# A nanobody against a Nocardioides cupin domain

The nanobody covers a stretch of β-strands and adjoining loops on its target, a cupin domain-containing protein from Nocardioides. Valine, methionine and leucine side chains form a nonpolar patch there, accompanied by arginines, histidines and exposed backbone groups.

Target sequence: MSAKEDGRVDLTRVAAELVGDLGNHASGRTARTIVHGSGLRTVVMALDTGRELADHKAPGPAVLQVLRGELELRWEGEVAVLREGELIPIPDAIHAVHAQTRCAFMLSVALPSA

Starting nanobody: QVQLQESGGGSVQPGGSLTLSCAASGYIDSTYEVGWFRQAPGKENEGVAAIDYDGDFTTYADSVKGRFTISRDNAKDTVYLRMNSLKPEDTAIYYCASWFVLYEPGHGVDYWGQGTQVTVSS

This is the structural model for those sequences.
């Protein structure tokens, strides 16, 4: 229910809503698509403490931005600890996101041509 | 484990209507999109419509725009495809599918239903 009058999105409010909704979902994760374009996908996700977005590989160039809390990006034995306000390019490798606290983050992925 | 079950297929005359349902069992959470695909005899599999968990984004194949409507009822874990003004070229097996929200279905569908036949003939 974030405002969409001219297409803009209040990411602070989306993050708070998704975190606040975590207890209503058995998976301990919530998500909301922000940009649904043919060449770009942007999604905000939230994870409850200790929950994980499991191993996967991004389908194209991608970044992760932390909107709330603290999380780890893990890949190939590496760990990056990220806090609110930090952004990391996602490595071209199988990776996972692990919530150190209740967290919210935005994933943006450039989608290759079909 | 997610299982998708389609229903509502059948035979109708041109200009008729049908509504397909896709019931999910297991966890379909907000990290998944759901959509409909179809395969007509002698044709490639074609994406028909897709919807995100919140219903904020819908997409449609050009061939069905204005005639088909995708919707969902998350309390029932069910996605619907309302098909109006059906034409013989809409004859196909229709499949429900689900995929991770950051992917397009060309990069991999995580779950497929068994399919339901829709036949449009005079």
């Amino acid at each position: 229910m974030s405002a969409k009058e001219d297409g803009r999105v209040d990411l602070t409010r989306v993050a708070a809503e998704l975190v606040g909704d975590l207890g209503n979902h058995a998976s301990g994760r919530t998500a909301r698509t922000i940009v649904h374009g043919s060449g770009l996908r942007t999604v905000v996700m939230a994870l409850d403490t200790g929950r994980e977005l499991a191993d996967h590989k991004a389908p194209g160039p991608a970044v992760l931005q932390v909107l709330r809390g603290e999380l780890e990006l893990r890949w190939e034995g590496e760990v990056a600890v990220l806090r609110e306000g930090e952004l990391i390019p996602i490595p071209d490798a199988i990776h996972a996101v692990h919530a150190q606290t209740r967290c919210a983050f935005m994933l943006s992925v450039a989608l290759p041509s079909a | 484990q997610v299982q998708l079950q389609e229903s509502g297929g059948g035979s109708v005359q041109p200009g008729g209507s049908l509504t397909l349902s896709c019931a999910a069992s297991g966890y379909i959470d907000s990290t998944y999109e759901v959509g409909w695909f179809r395969q007509a005899p002698g044709k490639e599999n074609e994406g028909v419509a897709a919807i995100d968990y919140d219903g904020d984004f819908t997409t449609y194949a050009d061939s069905v725009k204005g005639r088909f409507t995708i919707s969902r009822d998350n309390a029932k874990d069910t996605v619907y495809l309302r098909m109006n003004s059906l034409k013989p070229e809409d004859t196909a097996i229709y499949y429900c599918a689900s995929w991770f929200v950051l992917y397009e279905p060309g990069h991999g569908v995580d779950y497929w239903g068994q399919g339901t036949q829709v036949t449009v003939s005079s």

All structures and binding effects described here are predicted by computation, and none has been measured. Numbering runs sequentially along each chain and follows no antibody scheme.

Of the binder's three recognition loops, CDR1 starts out pairing with target Arg29 and Arg41, CDR2 lies against target Arg32, Thr33 and His36, and CDR3 covers the nonpolar patch. Each trial modifies the parent, the best design so far, and is compared with it.

## Trial 1: D29E, F57L and Y103M

Binder Asp29 hydrogen-bonds to target Ser27 and forms a salt bridge with Arg29. Phe57 rests on target Thr33 and His36, while Tyr103 meets target Pro59 and the Lys57 backbone. Replacing all three is predicted to weaken binding greatly. No reliable pose emerges, so blame cannot be divided between the longer acid and the two lost rings.

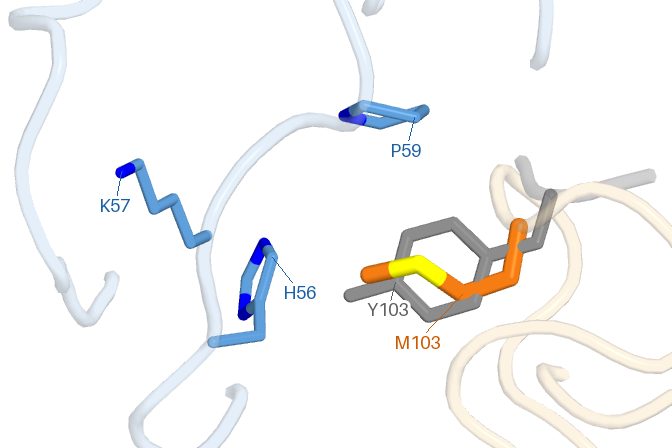
Y103M beside target His56, Lys57 and Pro59, with the old side chain gray, the new one orange and target residues blue. Dashes in these pictures mark polar contacts in a single prediction; only those that persist from model to model count as bonds in the text.

## Trial 2: F57A and L102E

Binder Phe57 covers target Thr33 and His36, and Leu102 sits among target Val43, Met45, Leu107 and Val109. The variant is a far poorer predicted binder and cannot be placed with confidence. Burying a carboxylate in a nonpolar patch is probably costly, though the missing ring may also matter.

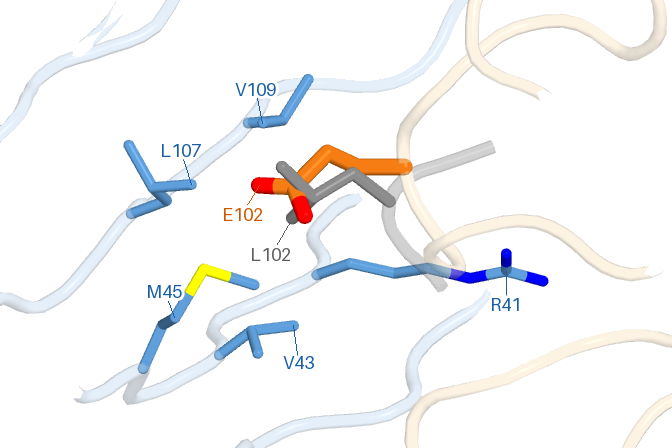
L102E among target Arg41, Val43, Met45, Leu107 and Val109.

## Trial 3: E33L and Y103N

Binder Glu33 pairs with target Arg41 and hydrogen-bonds to His36, while Tyr103 contacts target Lys57 and Pro59. These replacements are expected to reduce affinity. Leu33 only grazes target Thr33, and Asn103 trades the tyrosine's contacts for a backbone hydrogen bond to target Arg41. That bond seems too little to repay the lost salt bridge and ring packing.

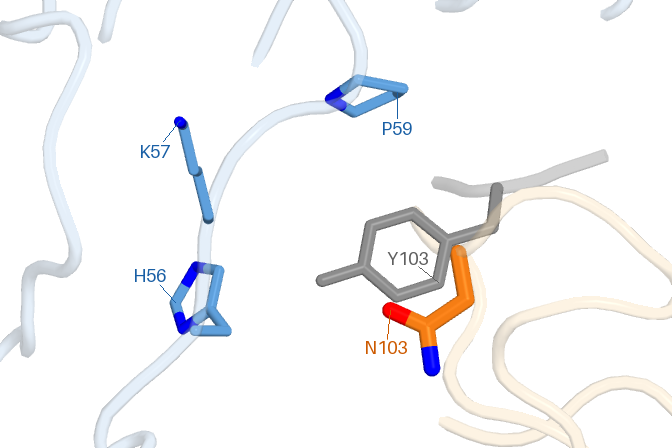
Y103N near target His56, Lys57 and Pro59.

## Trial 4: S30T, Y53F and D54S

Binder Ser30 hydrogen-bonds to the backbone of target Ala31, Tyr53 brushes target His25, and Asp54 pairs with target Arg32. Predicted binding is essentially unchanged, and the parent stays. Thr30 preserves the hydrogen bond, whereas Phe53 and Ser54 make no lasting contact. The Arg32 salt bridge appears dispensable, although new contacts between binder Tyr27 and target His25 may compensate.

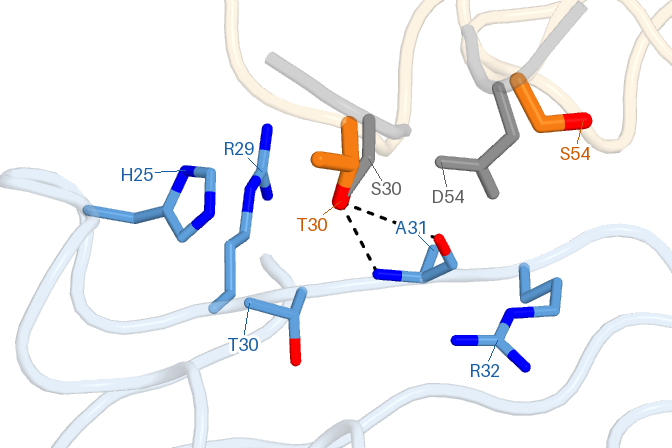
S30T and D54S with target His25, Arg29, Ala31 and Arg32.

## Trial 5: E33K, Y53D and Y103V

In the parent, Glu33 engages target His36 and Arg41, Tyr53 skims target His25, and Tyr103 reaches target Lys57 and Pro59. By the model, the variant is much less likely to bind. Its pose is uncertain, but lysine at position 33 would plausibly turn attraction to the arginine into repulsion.

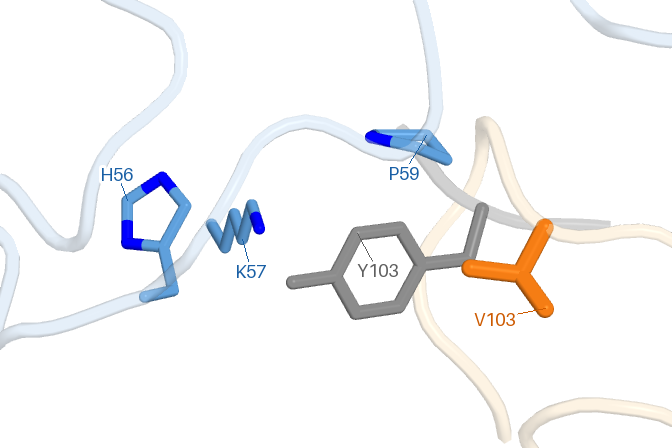
Y103V overlaid on the parent's pose, near target His56, Lys57 and Pro59.

## Trial 6: D29I, S30G and E104Y

Binder Asp29 and Ser30 make polar contacts with target Ser27, Arg29 and Ala31, and Glu104 leans on target Leu111. The replacements are expected to reduce affinity sharply. No dependable complex is obtained. Neither isoleucine nor glycine offers a side-chain hydrogen bond, so CDR1 may lose its anchorage.

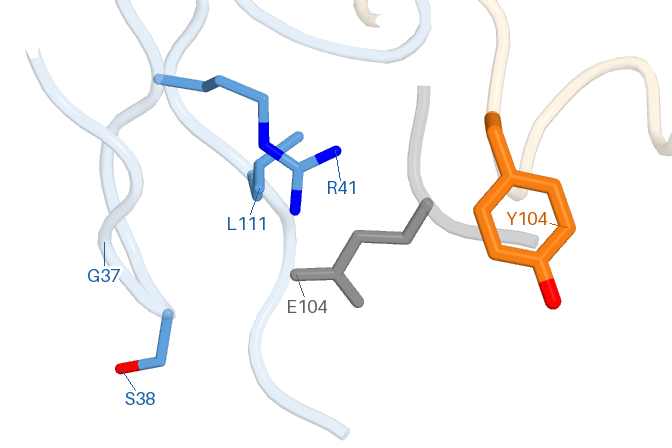
E104Y near target Gly37, Ser38, Arg41 and Leu111.

## Trial 7: E33A, V101A and H107S

Binder Glu33 and the backbone of Val101 both hold target Arg41. Val101 also touches target Val43, and His107 lies on target Pro59 and Pro112. Shortening all three side chains gives a much poorer predicted binder. With no trustworthy pose, a combined loss of charge pairing and packing is only a likely explanation.

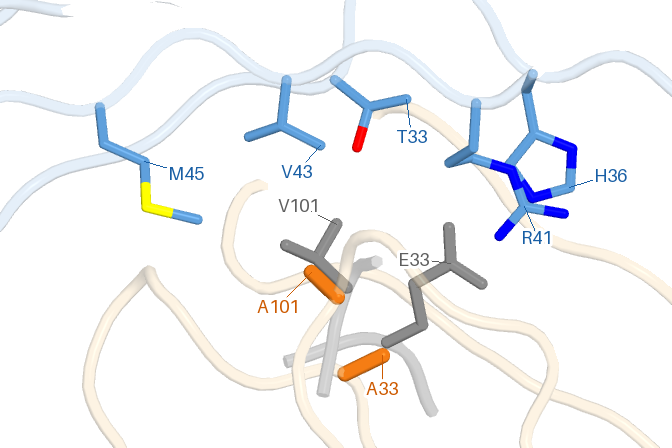
V101A and E33A with target Thr33, His36, Arg41 and Val43.

## Trial 8: S30D and E33A

Binder Ser30 bonds to the target backbone at Ala31, and Glu33 to target His36 and Arg41. This pair is predicted to weaken binding severely, and the binder finds no settled position. Alanine cannot form the salt bridge, and aspartate, lacking serine's donor hydroxyl, may suit the target backbone poorly.

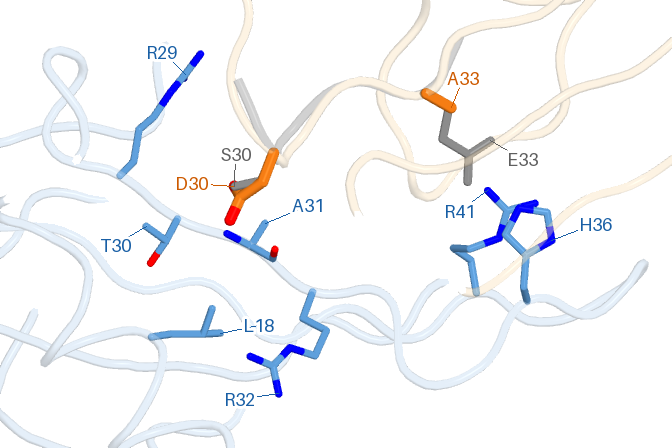
S30D and E33A overlaid on the parent's pose, with target Arg29, Ala31, His36 and Arg41.

## Trial 9: T31I and E104P

Binder Thr31 hydrogen-bonds to target Arg29 and lies against it, while Glu104 touches target Leu111. The replacements are expected to enhance affinity, and both enter the parent. Ile31 keeps the packing without the hydrogen bond, Pro104 stays on Leu111, and binder Leu102 shifts from target Met45 to Arg41. Nonpolar groups may better suit the arginine's aliphatic stem and the leucine, and proline may stiffen CDR3, but neither replacement is tested alone.

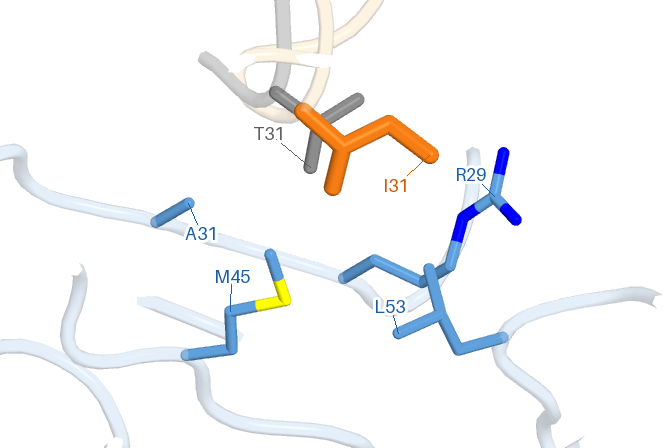
T31I with target Arg29, Ala31, Met45 and Leu53.

## Trial 10: Y27R and Y103E

In the new parent, Tyr27 hydrogen-bonds to target His25 and touches Ser27, while Tyr103 lies along the target from His56 to Pro59. The variant is a poorer predicted binder. Arg27 makes no stable contact, and Glu103 scarcely reaches target Arg41 and Pro59. Flexible charged chains seem to be weak substitutes for broad rings here.

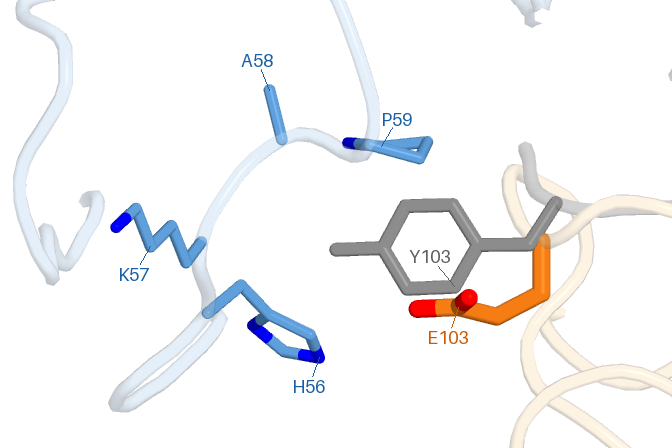
Y103E beside target His56, Lys57, Ala58 and Pro59.

## Trial 11: S30N and L102T

Binder Ser30 bonds to the backbone of target Ala31, and Leu102 contacts target Arg41, Val43, Leu107 and Val109. The replacements are predicted to weaken binding. Asn30 keeps the backbone bond and adds one to target Thr30, while Thr102 loses only Arg41. The contacts explain little, though the smaller, polar threonine may fill the patch less well.

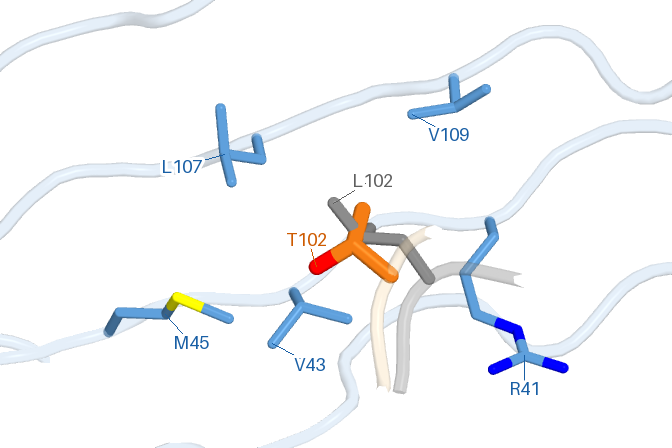
L102T among target Arg41, Val43, Leu107 and Val109.

## Trial 12: L102W and P104W

Binder Leu102 occupies the nonpolar patch, and Pro104 rests on target Leu111. With tryptophan at both positions, the design is less likely to bind, by the model. Trp104 still meets Leu111. Trp102 retains target Leu107 and Val109 but leaves Arg41 and Val43 for Ala58, Pro59, Ile90 and His95. The bulky ring may fit awkwardly despite its wider reach, or the loop may miss proline's rigidity.

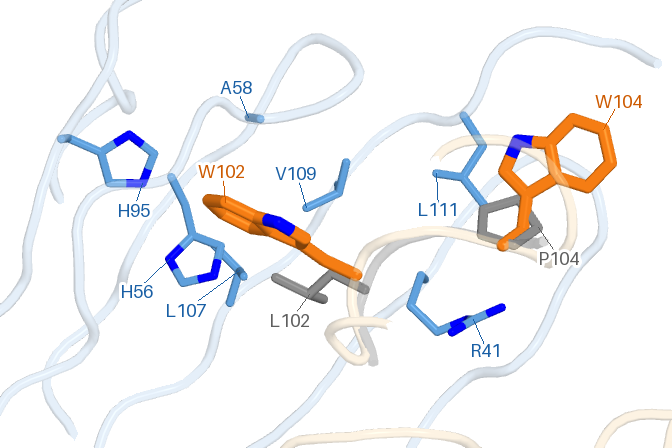
L102W and P104W with target Ala58, His95, Leu107, Val109 and Leu111.

## Trial 13: I31H and D56E

Binder Ile31 lies against target Arg29, whereas Asp56 has no regular partner on the target. Expected affinity stays about level, and neither replacement is kept. His31 additionally touches target Thr30, Ala31 and Met45, and Glu56 remains unengaged. The cost of burying a polar ring may cancel the extra packing.

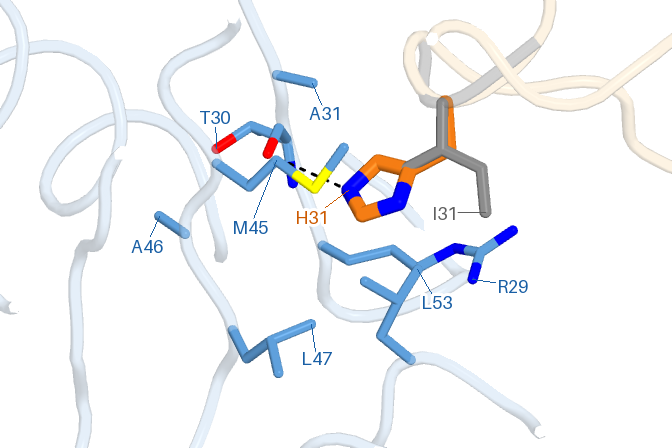
I31H with target Arg29, Thr30, Ala31 and Met45.

## Trial 14: Y32K, V34M and P105F

Binder Tyr32 and Val34 in CDR1 and Pro105 in CDR3 make no sustained contact with the target. The variant is a better predicted binder and becomes the parent. The new residues also stay off the target, while binder Pro104 gains target Pro59 and Leu102 releases target Arg41. These shifts do not clearly explain the gain, which may arise from loop shape.

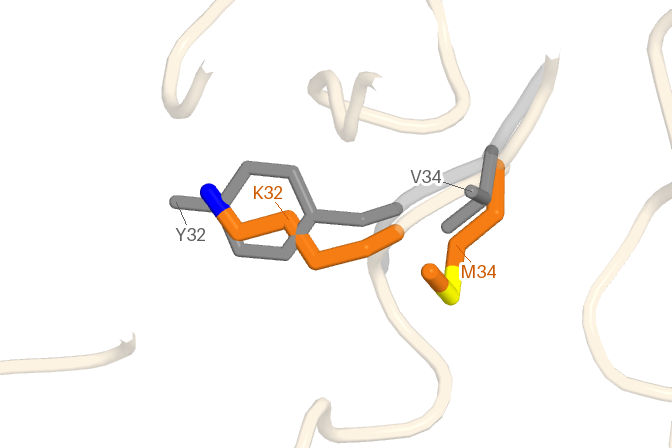
Y32K and V34M, with no target residue near enough to draw.

## Trial 15: Y27R, D29L and S30G

Binder Tyr27 touches target Ala26, Asp29 holds target Ser27 and Arg29, and Ser30 bonds to the target's Ala31 backbone. The replacements are expected to reduce affinity greatly. Arg27 disengages, and Leu29 and Gly30 merely brush target Arg29. Binder Glu33 also loses its bond to target His36, suggesting that CDR1 loosens more widely without its polar anchors.

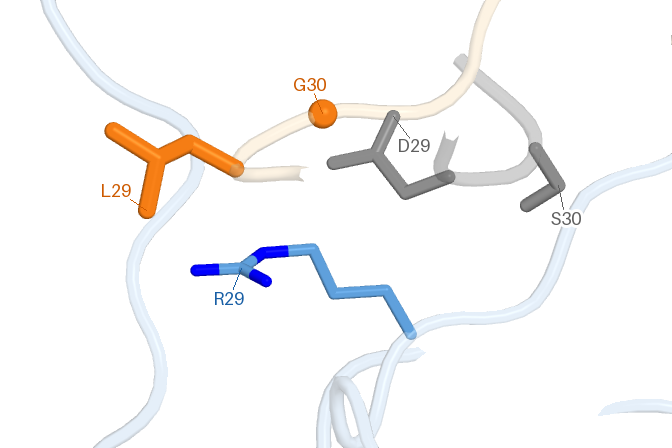
S30G and D29L near target Arg29, with the parent overlaid on the variant's pose.

## Trial 16: F57W and V101I

Binder Phe57 covers target Thr33 and His36. Val101 touches target Val43 and bonds through its backbone to target Arg41. The replacements are predicted to strengthen binding, and both are carried forward. Those contacts persist, while Trp57 adds a hydrogen bond to the target's Thr33 backbone and Ile101 reaches target Ala31. The indole donor and the extra carbon may together outweigh the lost bond between binder Glu33 and target His36.

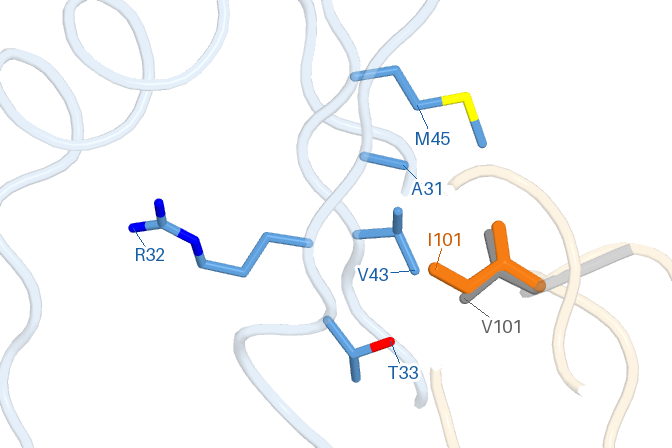
V101I with target Ala31, Thr33, Val43 and Met45.

## Trial 17: Y27F and S30G

Binder Tyr27 now lies on target His25 and Ser27, hydrogen-bonding to the histidine, and Ser30 bonds to the target's Ala31 backbone. Removing both hydroxyls yields a far poorer predicted binder. Phe27 has no persistent contact, and Gly30 only skims target Arg29. One or both hydrogen bonds probably position CDR1, and glycine may add unhelpful flexibility.

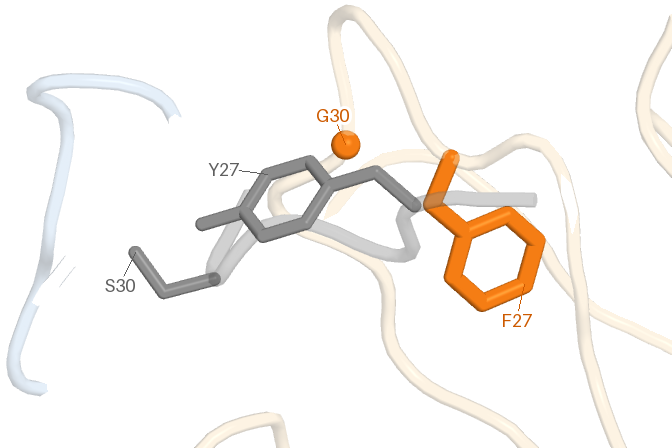
Y27F and S30G with the parent overlaid on the variant's pose and no target residue near enough to draw.

## Trial 18: E33R, L102M and D110E

Binder Glu33 pairs with target Arg41, and Leu102 contacts target Val43, Pro59, Leu107 and Val109. Binder Asp110 stands clear. By the model, the variant is far less likely to bind. Met102 still covers the patch and Glu110 grazes target His56, but Arg33 puts positive charge against target Arg41. That repulsion is the likeliest cause.

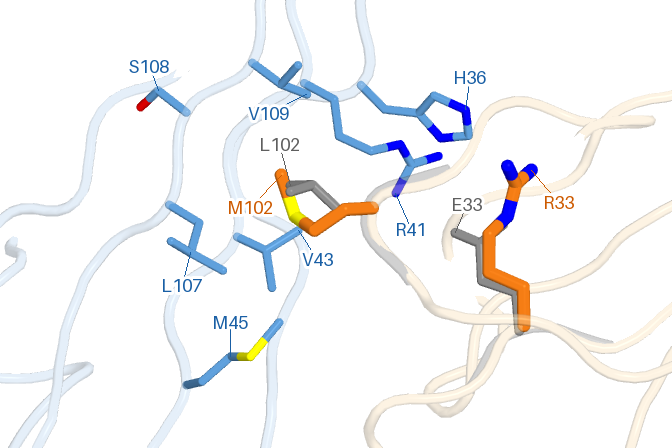
L102M and E33R with target His36, Arg41, Val43, Met45, Leu107 and Val109.

## Trial 19: F100Y, I101A and H107L

Binder Phe100 sits on target Met45, Leu53 and His56, Ile101 on target Ala31 and Val43, and His107 on target Pro59. The replacements are expected to reduce affinity. Tyr100 keeps the same partners, but Ala101 retains only its backbone bond to target Arg41, and the binder's new Leu107 loses contact. Thinner packing across CDR3 probably outweighs the hydrogen bonds that binder Tyr103 gains.

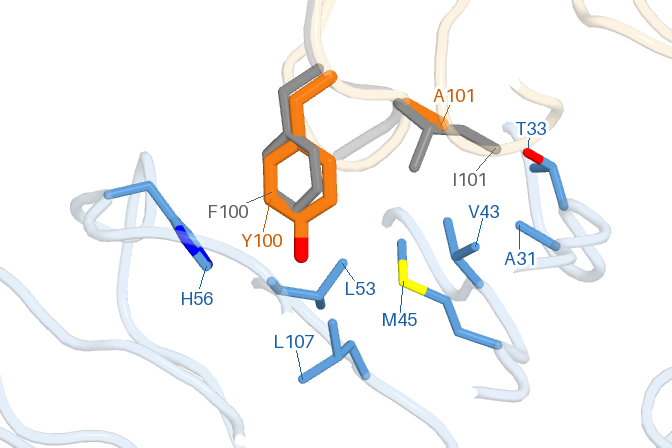
F100Y and I101A with target Ala31, Val43, Met45, Leu53 and His56.

## The final design

The best design is the variant from trial 16, which carries T31I, Y32K, V34M, F57W, V101I, E104P and P105F. It is a far better predicted binder than the starting nanobody, and its interface is modelled with confidence.

Final nanobody: QVQLQESGGGSVQPGGSLTLSCAASGYIDSIKEMGWFRQAPGKENEGVAAIDYDGDWTTYADSVKGRFTISRDNAKDTVYLRMNSLKPEDTAIYYCASWFILYPFGHGVDYWGQGTQVTVSS

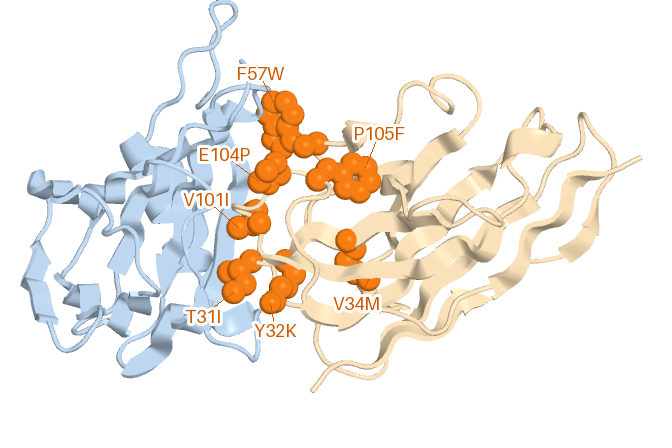
The final complex, with the target pale blue, the binder pale orange and side chains that differ from the start as orange spheres.

## What this target wants from a binder

Every trial combines replacements, so preferences at single positions are inferences. In CDR1, the predictions favor acids at binder positions 29 and 33, facing target Arg29 and Arg41. They also favor tyrosine at 27 for target His25 and a small hydroxyl residue at 30 for the target's Ala31 backbone. In CDR2, tryptophan at 57 offers both packing and a hydrogen bond at target Thr33, while the acid at 54 seems optional.

Across the nonpolar surface, the predictions favor closely fitting hydrophobic side chains: binder Ile31 against target Arg29 and Ala31, Phe100 on target Met45 and Leu53, and Ile101 and Leu102 over target Val43 and its neighbors. Binder Tyr103 and Pro104 extend the cover to target Pro59 and Leu111.

Designs fare worse in the predictions when they remove or reverse the charge at 33, put glycine at 30, give up the ring at 103, shrink 101 to alanine, or make 102 polar or very bulky. Additional contacts alone are no assurance of better predicted binding.